The target is a bacterial protein of the MoaD/ThiS family. Its binding site spans a partly hydrophobic face of strands, the adjoining loops and the C-terminal tail.

Target sequence: MKVSVHAFANLRDYAPAGGGKFELALADGATVADLLTALRIPAAVEAVMLVNGRRADTATRLSSDDEVTLFPPMEGG

Starting design, an 88-residue helical minibinder: QSEEEIKRELLEIFNTIIKQQEKRVKGDKKLRKKFAKFVKKAYRRLEKLIEKNPSDEELAMRFINRLIDAFERVFGGDDDAFEEFFAQ

The binder's first and third helices cover the target's Phe8, Leu50 and Phe71, with polar contacts around them. Below, mutated residues are always the binder's and the residues they touch are the target's. Each mutant is compared with the parent, the best design so far. All structures and binding effects here are computed, and none has been measured.

The first mutant has isoleucine in place of Glu9 and arginine in place of Ile68. Glu9 bonds to the Ala9 backbone and pairs with Arg12, while Ile68 rests on Leu50, Arg55 and Phe71. The mutant scores far below the parent, with no reliable pose. Losing a salt bridge and putting a charge against hydrophobic residues could both contribute.

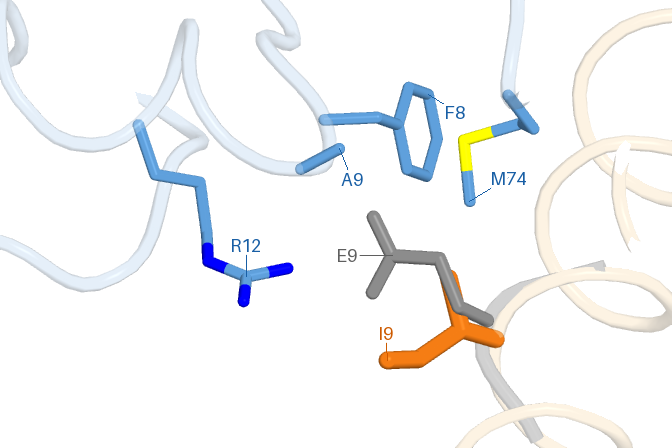
Isoleucine in place of Glu9, overlaid on the parent's pose near target Ala9 and Arg12, with old side chains gray, new ones orange and target residues blue. In every panel, a dashed line is a polar contact in that particular model; only those that persist from model to model count as bonds in the text.

Next, isoleucine goes in place of Glu12, which lies against Phe8, and tyrosine in place of Ile64, which has no steady contact. This pair ranks worse. Tyr64 reaches Phe71, but Ile12 only grazes Phe8, so the new aromatic contact may not make up for the weakened one.

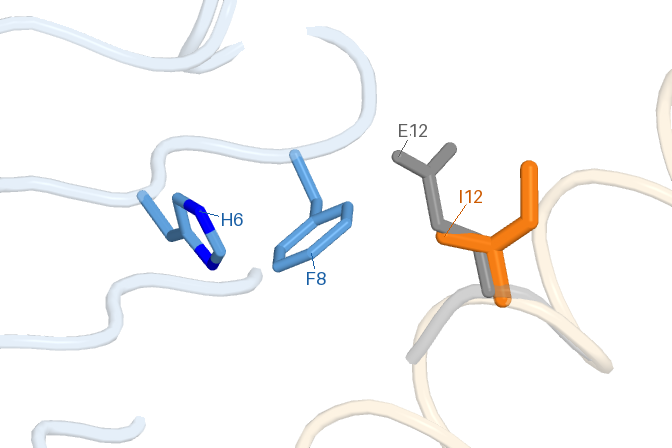
Isoleucine in place of Glu12, beside target His6 and Phe8.

Another mutant carries valine in place of Ile17, asparagine in place of Gln21 and glycine in place of Glu58. The old residues respectively touch Leu50 and Phe71, bond to the Gly53 backbone, and sit against Glu75. The modelled interface improves, and this becomes the parent. Val17 only brushes Leu50, Asn21 keeps the backbone bond and lies against Gly53, and Gly58 lightly meets Met74. The binder's Gln20 gains a bond to Gly53 as its Arg24 loses one. Removing the repulsion from Glu75 is a plausible benefit, though it is not tested alone.

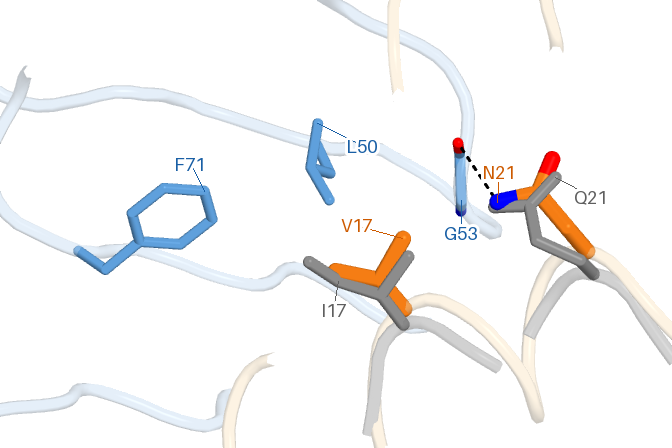
Asparagine in place of Gln21 and valine in place of Ile17, with target Leu50, Gly53 and Phe71.

Lysine in place of Glu12 and threonine in place of Ile13 alter two residues that cover Phe8, with Ile13 also touching Phe71. Together they are predicted to diminish binding sharply. The pose shifts: Lys12 sits near the like charge of target Lys21, Thr13 makes only glancing contacts, and the binder's Glu9 loses Ala9 and Arg12. Threonine is probably too small and polar to hold the aromatic patch.

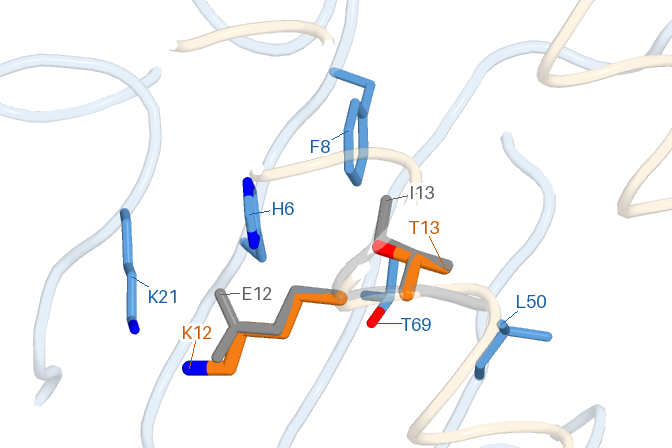
Threonine in place of Ile13 and lysine in place of Glu12, near target Phe8 and Lys21, with the parent overlaid on the new pose.

Glutamine in place of Glu12 comes with arginine in place of Asn65 and valine in place of Ile68. In the parent, these positions touch Phe8, hydrogen-bond to Arg55, and cover Leu50, Arg55 and Phe71, respectively. The mutant ranks much worse. Gln12 retains Phe8, but Arg65 brings positive charge up to Arg55 and Val68 keeps only Leu50, suggesting both repulsion and lost packing.

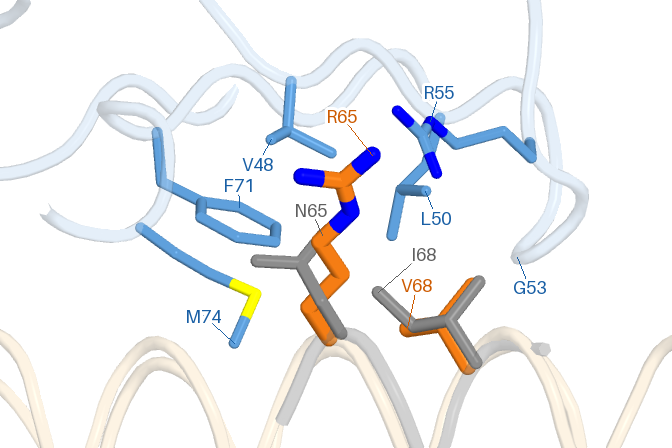
Arginine in place of Asn65 and valine in place of Ile68, with target Leu50, Arg55 and Phe71.

The next mutant has valine in place of Met61, leucine in place of Asn65 and aspartate in place of Glu72. Met61 contacts Phe71, Pro72 and Met74, Asn65 bonds to Arg55, and Glu72 pairs with Arg54. The combination is predicted to boost binding greatly and is carried forward. Val61 fits against Phe71, Pro73 and Met74, Leu65 lies along Arg55, and Asp72 hardly reaches Arg54. The binder's Leu10 and Glu57 also pick up Met74. Better nonpolar packing may outweigh the lost polar bonds, but no single mutation can be credited.

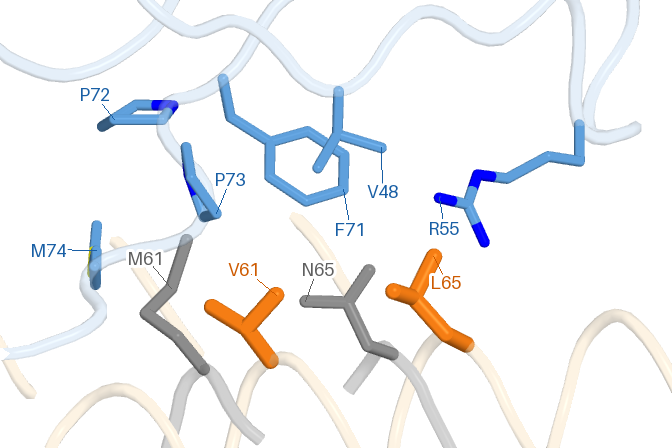
Valine in place of Met61 and leucine in place of Asn65, with target Arg55, Phe71, Pro73 and Met74.

Asparagine in place of Gln20 shortens a residue that touches Asn52 and Glu67 and bonds to Gly53 and Thr69. It is paired with phenylalanine in place of Leu65, the residue on Arg55. The modelled interface deteriorates markedly. Asn20 bonds to Glu67 but loses both earlier bonds. Phe65 adds Val48, while the binder's Val61 loses Pro73 and its Arg62 loses a salt bridge to Glu75. The amide may be too short, or the ring too bulky.

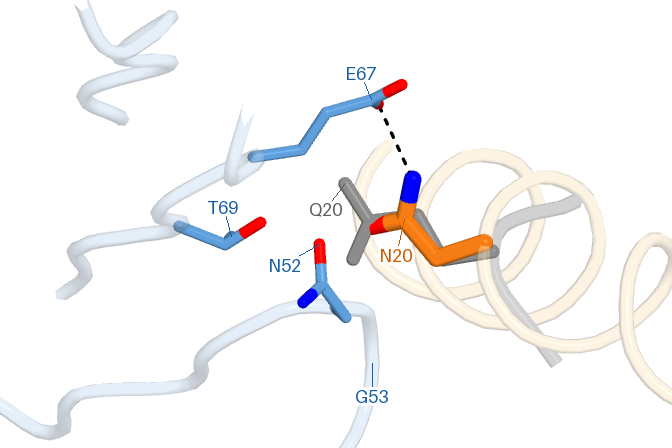
Asparagine in place of Gln20, among target Asn52, Gly53, Glu67 and Thr69.

Arginine in place of Gln20 and glutamine in place of Asn21 change both residues bonded to the Gly53 backbone, while glutamine in place of Leu65 changes the contact with Arg55. This mutant falls far below the parent in score and cannot be placed with confidence. Longer side chains may crowd the Gly53 loop, although the starting design accommodates Gln21.

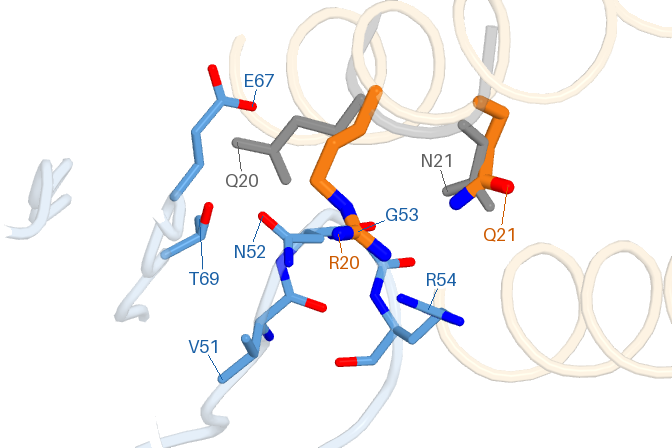
Arginine in place of Gln20 and glutamine in place of Asn21, overlaid on the parent's pose at target Asn52, Gly53 and Glu67.

Histidine in place of Leu10 and asparagine in place of Glu57 affect two contacts with Met74, and isoleucine in place of Val17 enlarges a residue that skims Leu50 and Gly53. The set is predicted to impair binding. Ile17 regains Leu50, but His10 has no steady partner and Asn57 moves to Glu75. The binder's Gly58 loses a backbone bond to Met74 and its Arg62 loses Glu75, pointing to a looser hold on the tail.

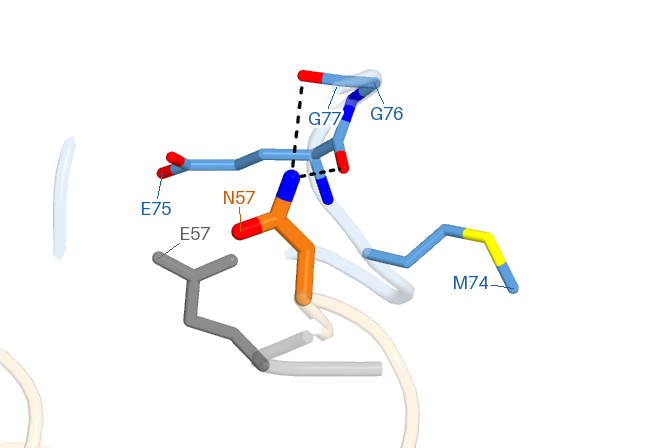
Asparagine in place of Glu57, beside target Met74 and Glu75.

Methionine in place of Glu9, the partner of Ala9 and Arg12, is combined with lysine in place of Leu65, which lies on Arg55. The result ranks far worse. Met9 touches Phe8, Ala9 and Met74 but makes neither polar bond, and Lys65 puts like charge beside Arg55. Both are likely costs, despite a new salt bridge from the binder's Asp69 to Arg55.

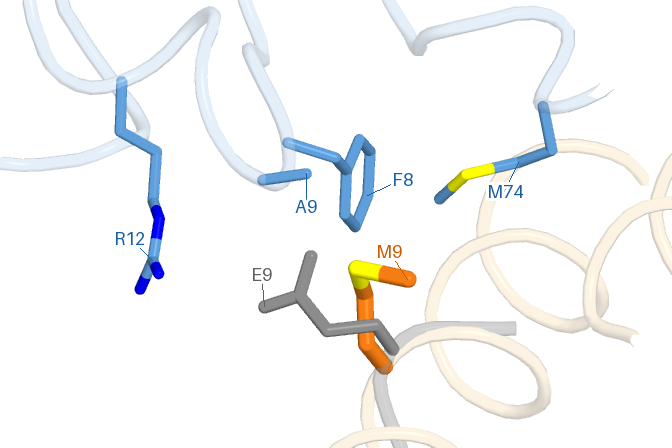
Methionine in place of Glu9, with target Phe8, Ala9, Arg12 and Met74.

Aspartate in place of Glu9 shortens that same partner of Ala9 and Arg12, and glycine in place of Glu57 removes a side chain from Met74. This mutant scores above the parent and replaces it. Asp9 keeps both polar bonds and adds contact with Phe8. Gly57 scarcely touches Met74, and the binder's Gln20 loses its bond to Thr69. The shorter acid may fit more snugly, or less negative charge near target Glu75 may help.

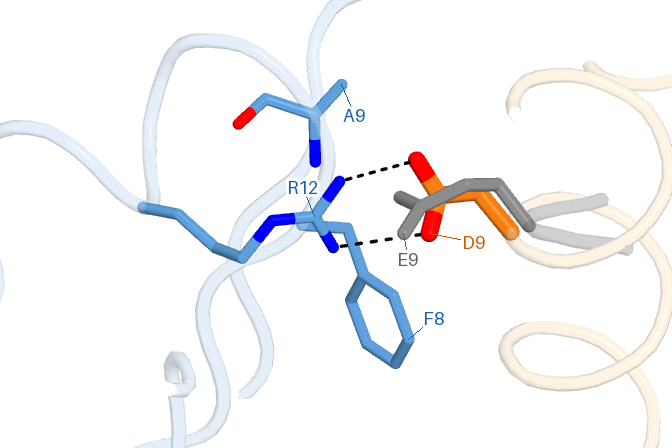
Aspartate in place of Glu9, with target Phe8, Ala9 and Arg12.

Then come aspartate in place of Glu12, lysine in place of Ile13 and proline in place of Gly57. The old residues respectively cover His6 and Phe8, cover Phe8 and Phe71, and graze Met74. Predicted binding diminishes steeply, and no dependable pose emerges. Burying lysine against the aromatic patch is a likely cause, though the other mutations may contribute.

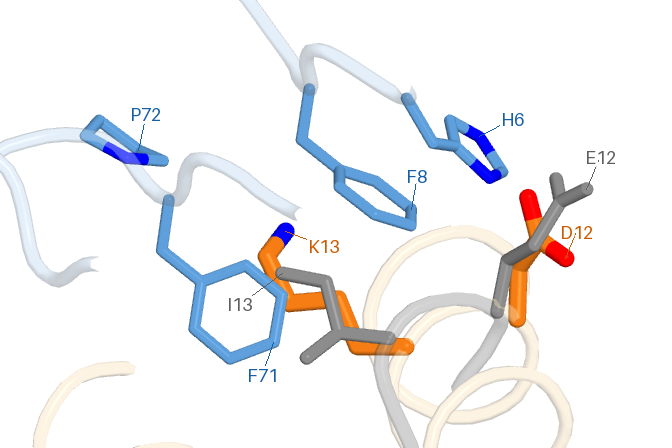
Lysine in place of Ile13 and aspartate in place of Glu12, with target His6, Phe8 and Phe71.

A further mutant has methionine in place of Gln20, leucine in place of Arg24 and threonine in place of Ile68. Gln20 now bonds to Gly53 and Glu67, Arg24 sits against the like-charged Arg54, and Ile68 covers Leu50 and Arg54. It scores far below the parent, and its pose is uncertain. Any relief of repulsion is probably outweighed by losing the amide's bonds and isoleucine's nonpolar bulk.

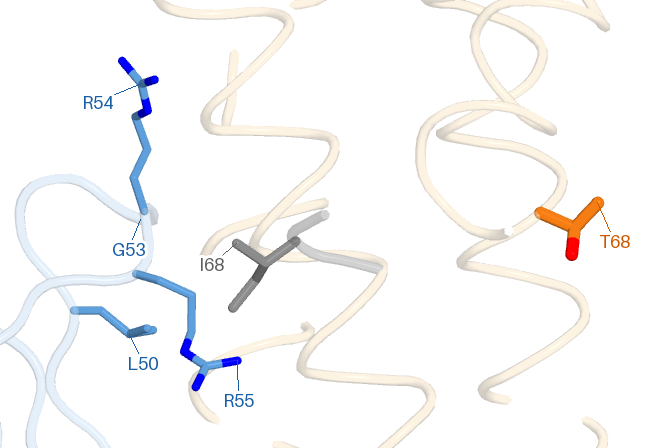
Threonine in place of Ile68, overlaid on the parent's pose near target Leu50 and Arg54.

Aspartate goes in place of both Leu10, which touches Met74, and Val17, which skims Leu50 and Gly53. Lysine in place of Asp72 reverses the charge now paired with Arg54. The modelled interface deteriorates severely, leaving no trustworthy pose. Acids facing nonpolar surfaces and a lysine facing arginine are all plausible causes.

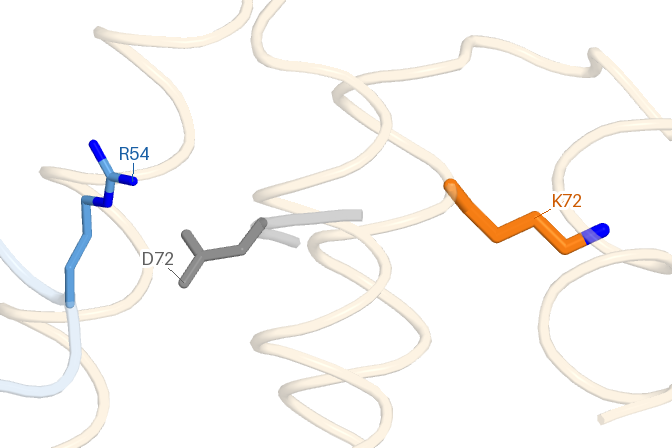
Lysine in place of Asp72, overlaid on the parent's pose beside target Arg54.

Isoleucine in place of Gln1, phenylalanine in place of Asn21 and phenylalanine in place of Leu65 alter contacts with Ala9, the Gly53 backbone and Arg55, respectively. The trio is predicted to impair binding strongly. Ile1 has no steady contact, Phe21 loses the hydrogen bond, and Phe65 again touches Val48 and Arg55. The lost bond or the added bulk may be responsible, despite new contacts between the binder's Asp56 and Gly57 and the target's tail.

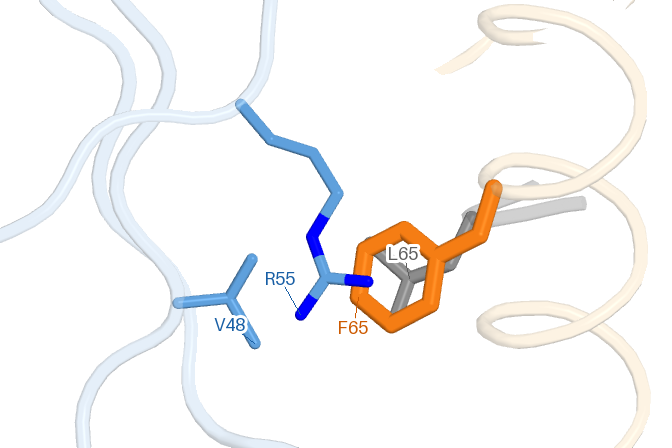
Phenylalanine in place of Leu65, with target Val48 and Arg55.

Alanine in place of Lys34 and leucine in place of Ile50 change second-helix residues with no steady contacts, while asparagine in place of Asp56 changes one that brushes Met74. The mutant ranks about level with the parent, which is retained. Contacts at these positions are unchanged, consistent with their distance from the heart of the interface.

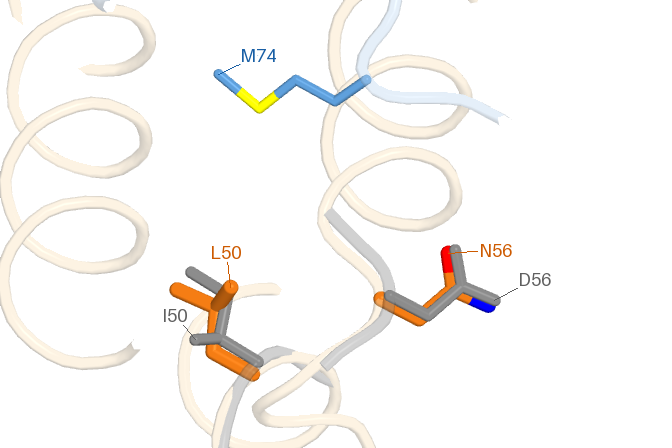
Asparagine in place of Asp56 and leucine in place of Ile50, with target Met74.

The best design is the mutant that introduces Asp9 and Gly57, also carrying Val17, Asn21, Gly58, Val61, Leu65 and Asp72. It ranks far better than the start, with a confidently predicted interface.

Final sequence: QSEEEIKRDLLEIFNTVIKQNEKRVKGDKKLRKKFAKFVKKAYRRLEKLIEKNPSDGGLAVRFILRLIDAFDRVFGGDDDAFEEFFAQ

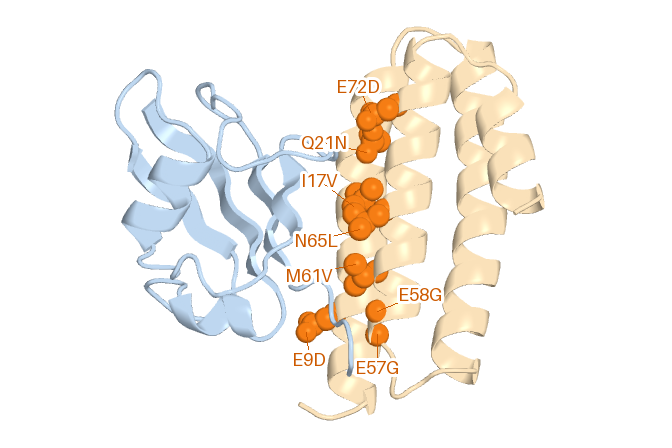
The final complex, with the target pale blue, the binder pale orange and side chains that differ from the start as orange spheres.

The predictions favor a core of moderately sized aliphatic side chains: binder Ile13 on target Phe8 and Phe71, Val61 on Phe71, Pro73 and Met74, Leu10 on Met74, Leu65 on Arg55 and Ile68 on Leu50. Around it, they favor acids at binder positions 9 and 72 facing target Arg12 and Arg54, and the amides Gln20 and Asn21 bonding to the target's Gly53 backbone. The binder's Glu12 covers target His6 and Phe8, its Lys23 and Arg62 pair with target Glu67 and Glu75, and glycines at 57 and 58 suit the approach to the tail. They disfavor polar or charged residues in the core, new positive charges near the target's arginines, nonpolar replacements at binder positions 9, 20 and 21, and phenylalanine at 65. Because every mutant changes several residues, these preferences are inferred from combinations.